Variants of a minibinder against a DUF1488 domain-containing protein

The target was a DUF1488 domain-containing protein from Enterobacterales.

Target sequence: MNQAIQFPDREEWCDHDEAIIFPVLVGGFKRECVIRRRILLERYGDALPEQWLSLFREHRWDWEDEFERLIRDDEYDEQGRFLFSDEIR

Starting binder sequence: SRIREIEERLEDLQQEVRRDGRLLEQKLAKAGGEREQAQLRRTYQRVVARRRALRRQLEAALEAELAQ

This is the structural model for those sequences.
């Protein structure tokens, strides 16, 4: 059942997960999008979390497109989060 | 409540549209030429179109809830 996808204007760094986490609403259900430190390091190089958040904001449209693909393919993890992976499919 | 939930989504959507406008302006200021600017505007229009479509859906849902 495919529903409208909305990305609220929020994002944060989570120290515990070592990742940027930002919300998505799919069919009215809130889920989390996760970009792990490894991905950020690979794309942007070493930086402080606040610098990675700034880079995420600058490239937000690209991230939303990438996560939209994950969402439409129902590629969520065991905790129900959309975990970005750069593996080729 | 259902009404409050829809109103929060509409408010969030408005903030997303404002962010997208600011992001376009930032990107255009850094763009090196007309080809890059044209691509940026095409991307912006695609993003805005998705926001407008969702807004229409949410407004229709809100109207339906208020009519109950």
């Amino acid at each position: 059942m495919n529903q409208a996808i909305q990305f609220p204007d929020r994002e944060e760094w989570c120290d515990h997960d070592e990742a940027i986490i930002f919300p998505v609403l799919v069919g009215g259900f809130k889920r989390e999008c996760v970009i792990r430190r490894r991905i950020l390091l690979e794309r942007y190089g070493d930086a402080l979390p606040e610098q990675w958040l700034s880079l995420f904001r600058e490239h937000r449209w690209d991230w939303e497109d990438e996560f939209e693909r994950l969402i439409r393919d129902d590629e969520y993890d065991e905790q129900g989060r959309f975990l970005f992976s750069d593996e080729i499919r | 409540s259902r009404i409050r939930e829809i109103e929060e989504r509409l408010e969030d959507l408005q903030q997303e549209v404002r962010r997208d406008g600011r992001l376009l302006e930032q990107k255009l200021a850094k763009a090196g030429g007309e080809r890059e600017q044209a691509q940026l505007r095409r991307t912006y229009q695609r993003v805005v179109a998705r926001r407008r479509a969702l807004r229409r859906q949410l407004e229709a849902a809100l109207e339906a809830e208020l009519a109950q």

All structures and binding outcomes described here were predicted computationally, not measured.

(1) The first candidate carried tryptophan in place of Leu40, a residue in the binder's second helix that only grazed target Trp61. The replacement was predicted to improve binding, and this candidate became the incumbent. Trp40 packed against Trp61, while binder Lys27 ceased to do so. The larger ring probably reached a surface that leucine could scarcely cover.

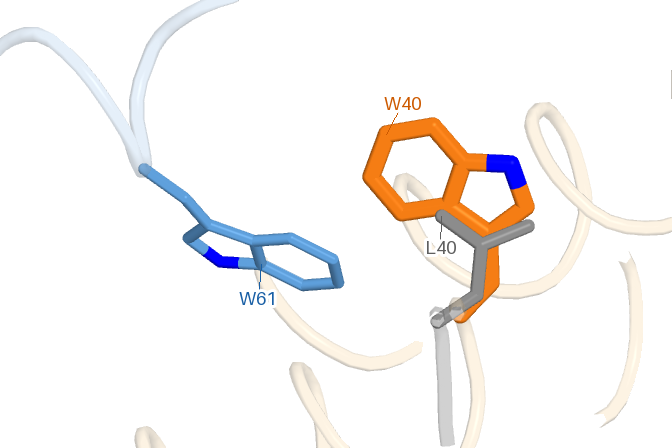
Tryptophan in place of Leu40 beside target Trp61, with the old side chain in gray, the new one in orange and the target in blue. Throughout, dashed lines are the polar contacts of just the one model drawn; the text goes by what most predictions agree on, which may be fewer bonds.

(2) Tryptophan was tried in place of Arg19 in the first helix. The arginine had hydrogen-bonded to the target backbone at Phe7 and Pro8, formed salt bridges with Asp9 and Glu64, and lain against the like-charged Arg60. The candidate scored far below the incumbent. It could not be placed reliably on the target, plausibly because a bulky, neutral ring could not supply arginine's network of polar contacts.

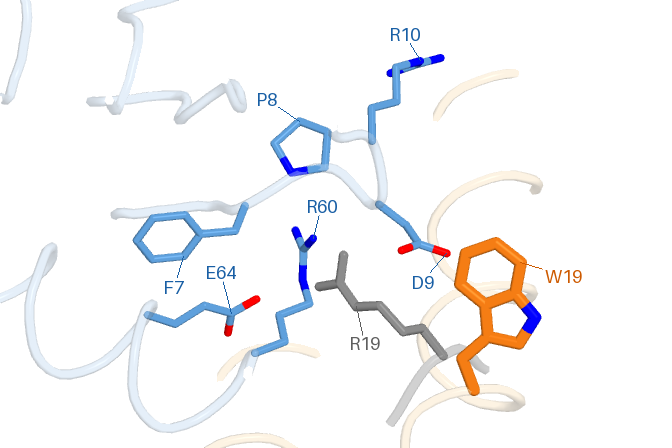
Tryptophan in place of Arg19, with target Phe7, Pro8, Asp9, Arg10, Arg60 and Glu64.

(3) This candidate combined glutamate in place of Asp12 with asparagine in place of Asp20, both in the first helix. Asp12 had brushed target Gln6, and Asp20 had hydrogen-bonded to target Trp61. The pair was predicted to impair binding severely. No dependable binding arrangement emerged. Asparagine may have been a weaker acceptor for the indole NH, although neither replacement was tested alone.

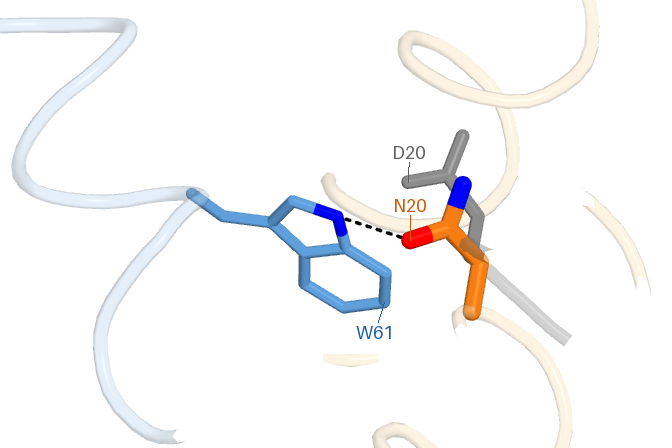
Asparagine in place of Asp20, with target Trp61.

(4) Threonine was introduced in place of Leu23, a first-helix residue that rested against target Glu58 and Trp61. The result was a far poorer predicted binder, whose position on the target was uncertain. Threonine is shorter, more polar and less suited to a helix, so it probably gave up important nonpolar cover of Trp61.

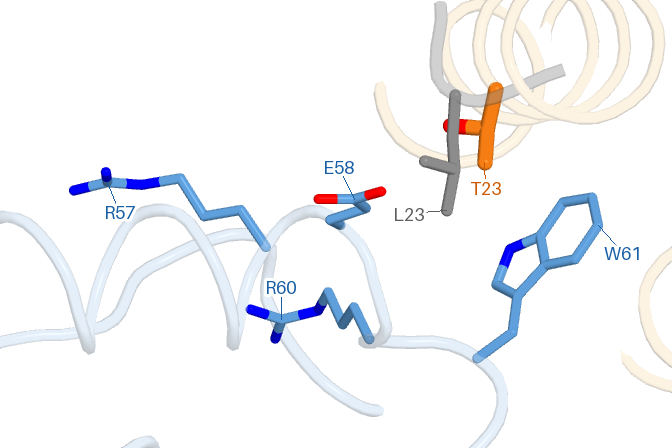
Threonine in place of Leu23, with target Arg57, Glu58, Arg60 and Trp61.

(5) Aspartate in place of Glu16 was paired with lysine in place of Arg50. Glu16, in the first helix, had hydrogen-bonded to target Gln6 and lain along Gln6, Phe7 and Pro8; Arg50, in the second, had formed salt bridges with target Asp65 and Glu68. The candidate scored far above the incumbent and succeeded it. Asp16 touched Pro8 and bonded to the backbone of target Asp9, while Lys50 kept the salt bridges. Binder Arg9 gained contact with target Leu25 and binder Asp12 paired with target Arg10, although binder Arg19 lost its bond to Pro8. The gain could not be assigned to either replacement alone.

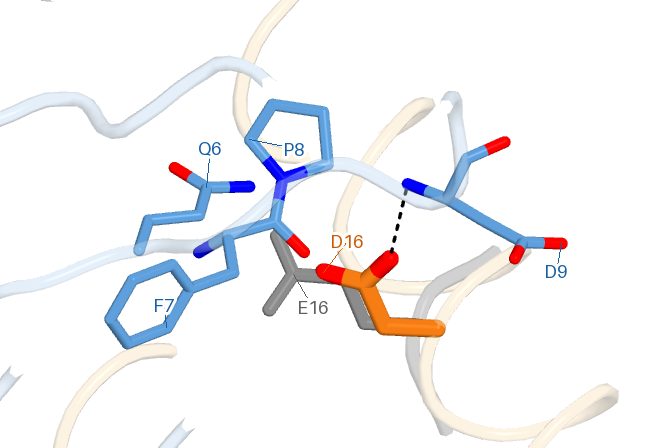
Aspartate in place of Glu16, with target Gln6, Phe7, Pro8 and Asp9.

(6) The next candidate had glutamine in place of Arg9 and alanine in place of Val47. Arg9, in the first helix, had made backbone and side-chain hydrogen bonds with target Gln6 and touched Leu25; Val47, in the second, had contacted target Trp61. Together the replacements were expected to hurt binding. Gln9 kept the backbone bond and the Leu25 contact but not the side-chain bond, and Ala47 still reached Trp61. Either the missing bond or alanine's smaller surface could have been responsible.

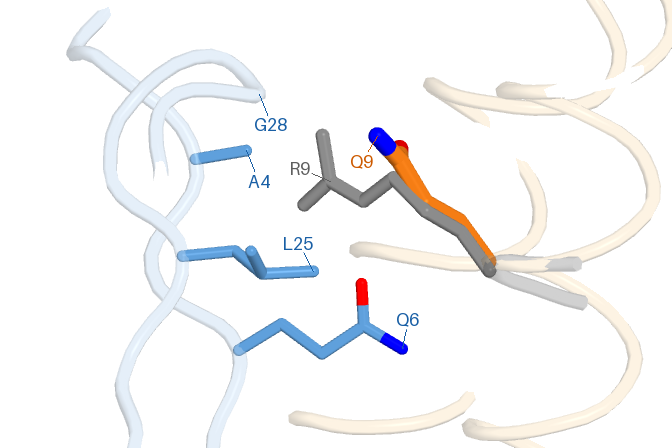
Glutamine in place of Arg9, with target Ala4, Gln6, Leu25 and Gly28.

(7) Glutamine in place of Arg9 was next combined with glutamine in place of Leu23. Arg9 had engaged target Gln6 and Leu25, and Leu23 had lain against target Glu58 and Trp61. This combination was predicted to be very harmful. Gln9 again lacked the side-chain bond. Gln23 touched Trp61 and hydrogen-bonded to it and to the target backbone at Arg57 and Glu58, but these bonds may not have repaid the cost of burying a polar amide.

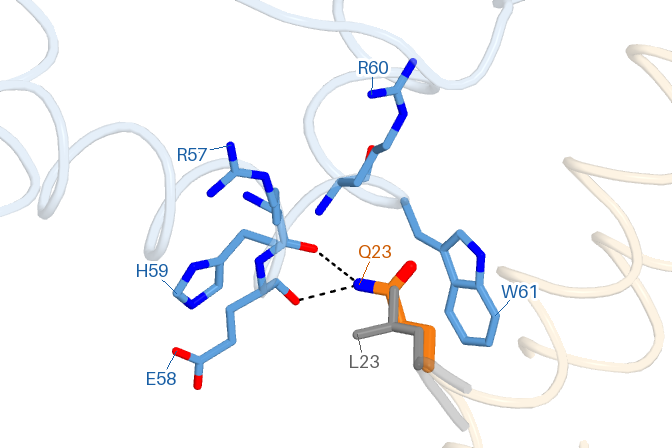
Glutamine in place of Leu23, with target Arg57, Glu58, His59, Arg60 and Trp61.

(8) Tyrosine was tested in place of Asp16, which had touched target Pro8 and bonded to the backbone of Asp9. The replacement was predicted to impair binding greatly. No reliable complex was obtained, suggesting that the large ring did not fit beside this target loop.

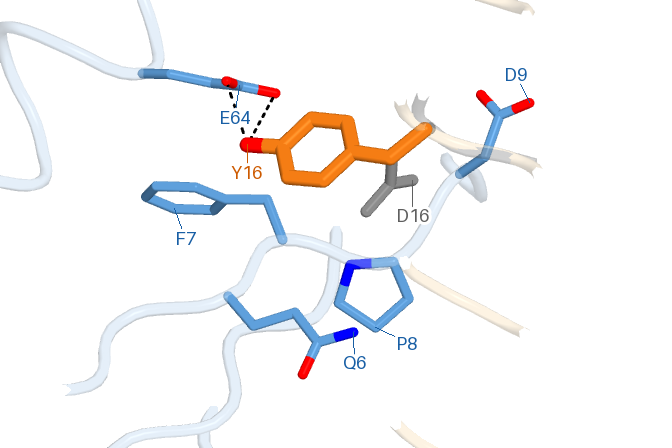
Tyrosine in place of Asp16, with target Gln6, Phe7, Pro8, Asp9 and Glu64.

(9) The second helix received asparagine in place of Lys50 and isoleucine in place of Leu54. Lys50 had paired with target Asp65 and Glu68, and Leu54 had contacted target Gln6. The candidate scored below the incumbent. Asn50 made no lasting contact, Ile54 shifted to target Ala4, and binder Leu13 met Gln6. Loss of the salt bridges was a likely cause, though the isoleucine may have contributed.

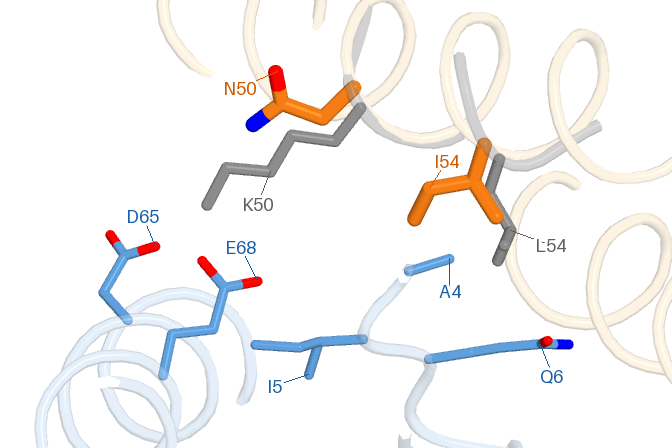
Isoleucine in place of Leu54 and asparagine in place of Lys50, with target Ala4, Ile5, Gln6, Asp65 and Glu68.

(10) Glutamine in place of Arg9 was combined with glutamate in place of Asp16. Arg9 had contacted target Gln6 and Leu25, and Asp16 target Pro8 and Asp9. The candidate was a better predicted binder and became the incumbent. Gln9 now kept all of arginine's contacts, and Glu16 recovered its bond to Gln6 and its packing from Gln6 to Pro8. The two may have suited this loop jointly. Evidently, the gain in candidate 5 could be sustained without Asp16.

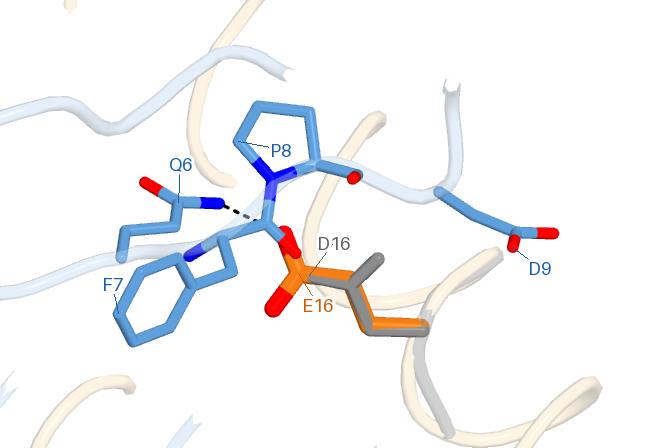
Glutamate in place of Asp16, with target Gln6, Phe7, Pro8 and Asp9.

(11) Phenylalanine in place of Tyr44 accompanied valine in place of Leu54. These second-helix residues had rested against target Trp61 and Gln6, respectively. The pair was predicted to be harmless but offered no advantage, and the incumbent stayed. Both contacts persisted, suggesting that the tyrosine hydroxyl was dispensable. New bonds from binder Glu16, Arg19 and Gln57 to the target backbone may have offset contacts lost by binder Gln9 and Asp12.

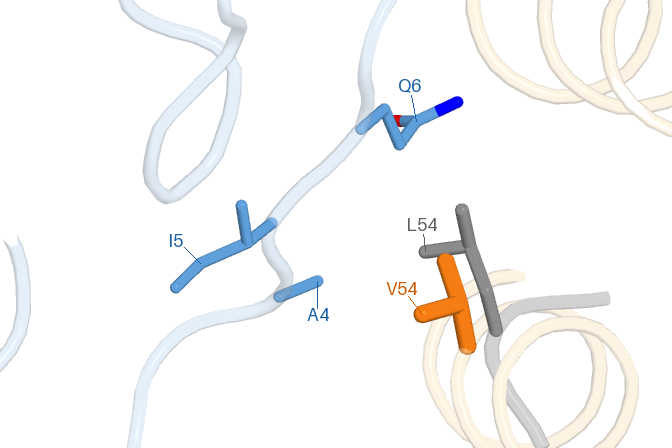
Valine in place of Leu54, with target Ala4, Ile5 and Gln6.

(12) This candidate had lysine in place of Gln9 and proline in place of Glu16. Both old residues had hydrogen-bonded to target Gln6, with Gln9 also touching Leu25 and Glu16 lining Phe7 and Pro8. The replacements were expected to hurt binding substantially. Lys9 retained only the backbone bond, and Pro16 touched only target Asp9. Although contacts formed elsewhere, the hold on the loop was probably poorer, and proline may also have distorted the helix.

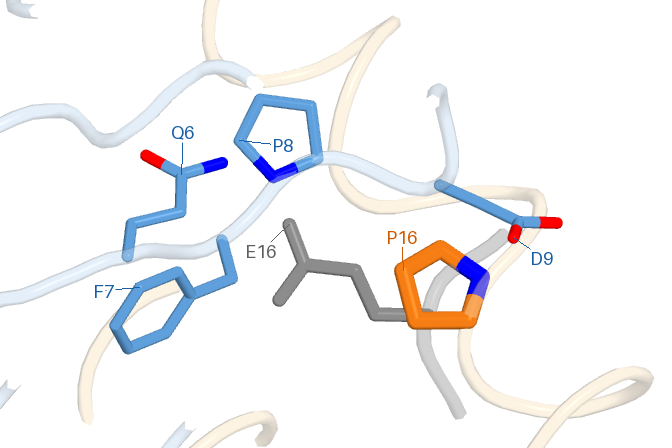
Proline in place of Glu16, with target Gln6, Phe7, Pro8 and Asp9.

(13) The first helix received alanine in place of Gln15 and lysine in place of Arg22. Gln15 had skimmed target Asp9, with which Arg22 had formed a salt bridge. The candidate scored about level with the incumbent and was not adopted. Ala15 remained marginal and Lys22 had no stable partner. The bridge was apparently expendable, perhaps because binder Arg19 also paired with Asp9.

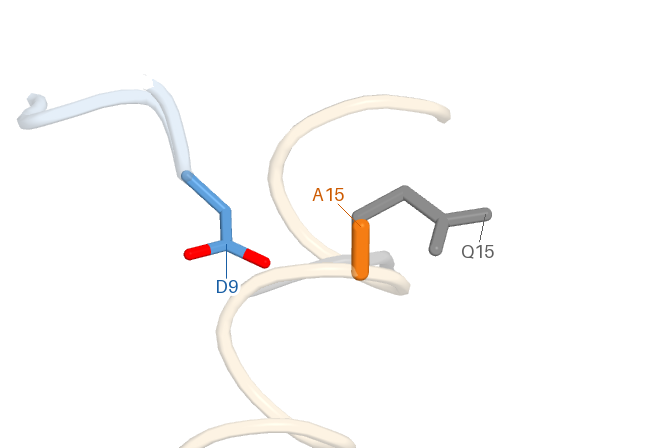
Alanine in place of Gln15, with target Asp9.

(14) Serine in place of Gln9 was tried with valine in place of Leu24, also in the first helix. Gln9 had engaged target Gln6 and Leu25, whereas Leu24 had scarcely reached target Trp61. This was a much poorer predicted binder, with no well-defined placement. Serine may have been too short, or the branched valine may have weakened the helix; the contacts did not settle which.

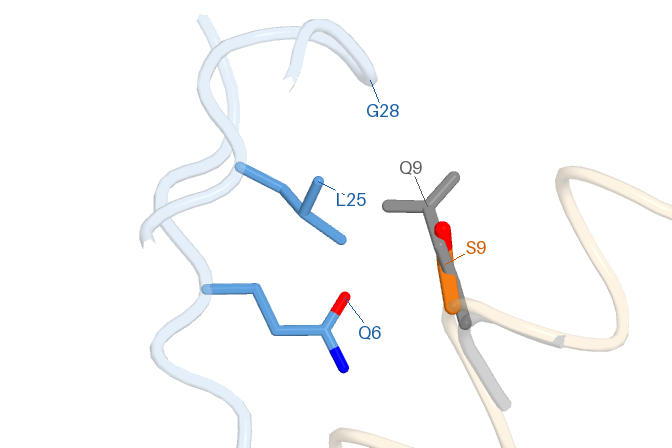
Serine in place of Gln9, superimposed on the incumbent's pose, with target Gln6, Leu25 and Gly28.

(15) Arginine in place of Gln15 was paired with phenylalanine in place of Leu23. Gln15 had lightly touched target Asp9, and Leu23 had packed against target Glu58 and Trp61. The pair was predicted to be strongly harmful. Arg15 found no steady partner, and Phe23 contacted only Trp61. Despite some gains elsewhere, binder Glu16 lost its packing along target Gln6 to Pro8, suggesting that the larger ring had displaced the helix.

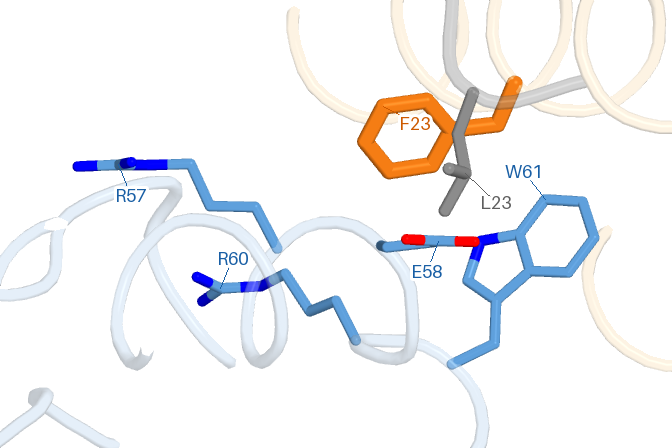
Phenylalanine in place of Leu23, with target Arg57, Glu58, Arg60 and Trp61.

(16) Threonine in place of Asp12 was combined with asparagine in place of Arg51, in the second helix. The old residues had formed salt bridges with target Arg10 and Glu64, respectively. The candidate scored far below the incumbent. Thr12 lay against target Gln6, Pro8 and Leu25, Asn51 made no persistent contact, and binder Arg19 lost its bridge to target Asp9. The added packing apparently could not make up for the lost charge pairs.

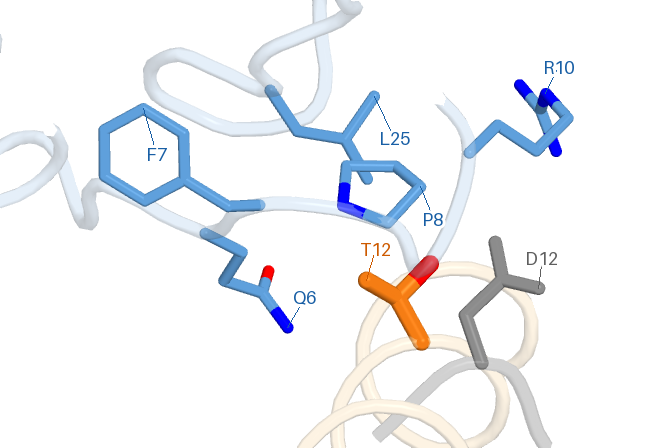
Threonine in place of Asp12, with target Gln6, Phe7, Pro8, Arg10 and Leu25.

(17) Aspartate in place of Arg19 accompanied tyrosine in place of Leu23. Arg19 had bridged target Asp9 and Glu64 beside Arg60, and Leu23 had contacted target Glu58 and Trp61. The replacements were predicted to impair binding severely, and no trustworthy arrangement was found. Aspartate was probably repelled by the target's acids, and tyrosine may have crowded Trp61.

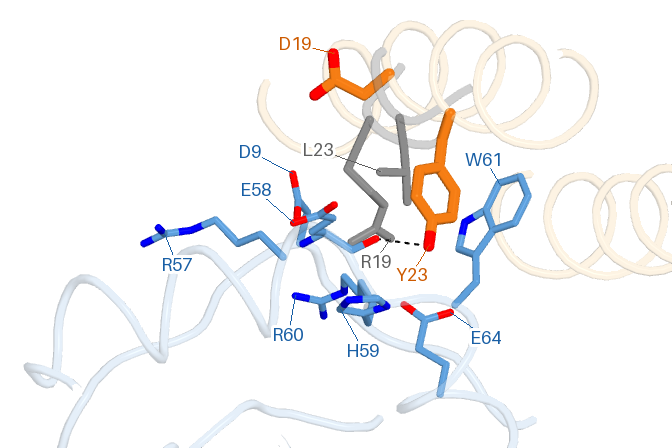
Tyrosine in place of Leu23 and aspartate in place of Arg19, with target Asp9, Arg57 to Trp61, and Glu64.

Candidate 10 was the best overall and scored far above the starting design, with a confidently modelled interface. It carried glutamine in place of Arg9, tryptophan in place of Leu40 and lysine in place of Arg50.

Final binder sequence: SRIREIEEQLEDLQQEVRRDGRLLEQKLAKAGGEREQAQWRRTYQRVVAKRRALRRQLEAALEAELAQ

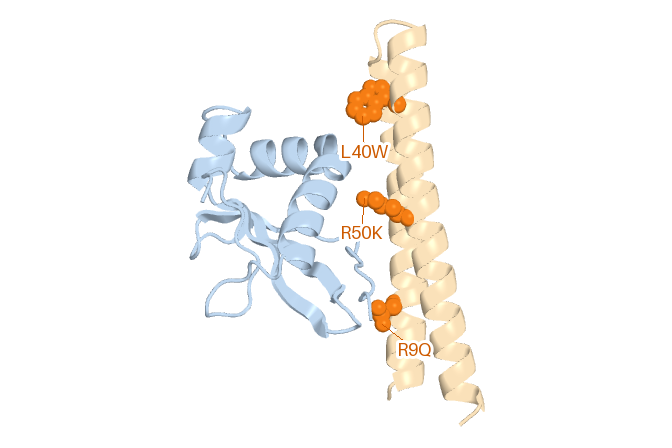
The final complex, with the target in pale blue, the binder in pale orange and side chains that differ from the start as orange spheres.

The predictions favored a binder that enclosed target Trp61 with largely nonpolar side chains, notably Leu23, Trp40, an aromatic residue at position 44 and Val47, while Asp20 accepted its hydrogen bond. Trp40 was the only replacement predicted to help in isolation. Along the target loop from Gln6 to Arg10, the preferred combination was binder Gln9, Asp12 and Glu16, with aspartate also accommodated at position 16 and leucine or valine at position 54. The target's acidic Asp9, Glu64, Asp65 and Glu68 were matched by positive charges, particularly binder Arg19, together with Arg46, Lys50 and Arg51. Binder positions 15 and 22 appeared less important.

The predictions disfavored replacing Arg19 or putting tyrosine at position 16, and every candidate with a polar or aromatic residue in place of Leu23 scored far lower. On the weaker evidence of paired replacements, they also argued against proline at position 16, serine at position 9, and neutral asparagine at positions 20, 50 and 51.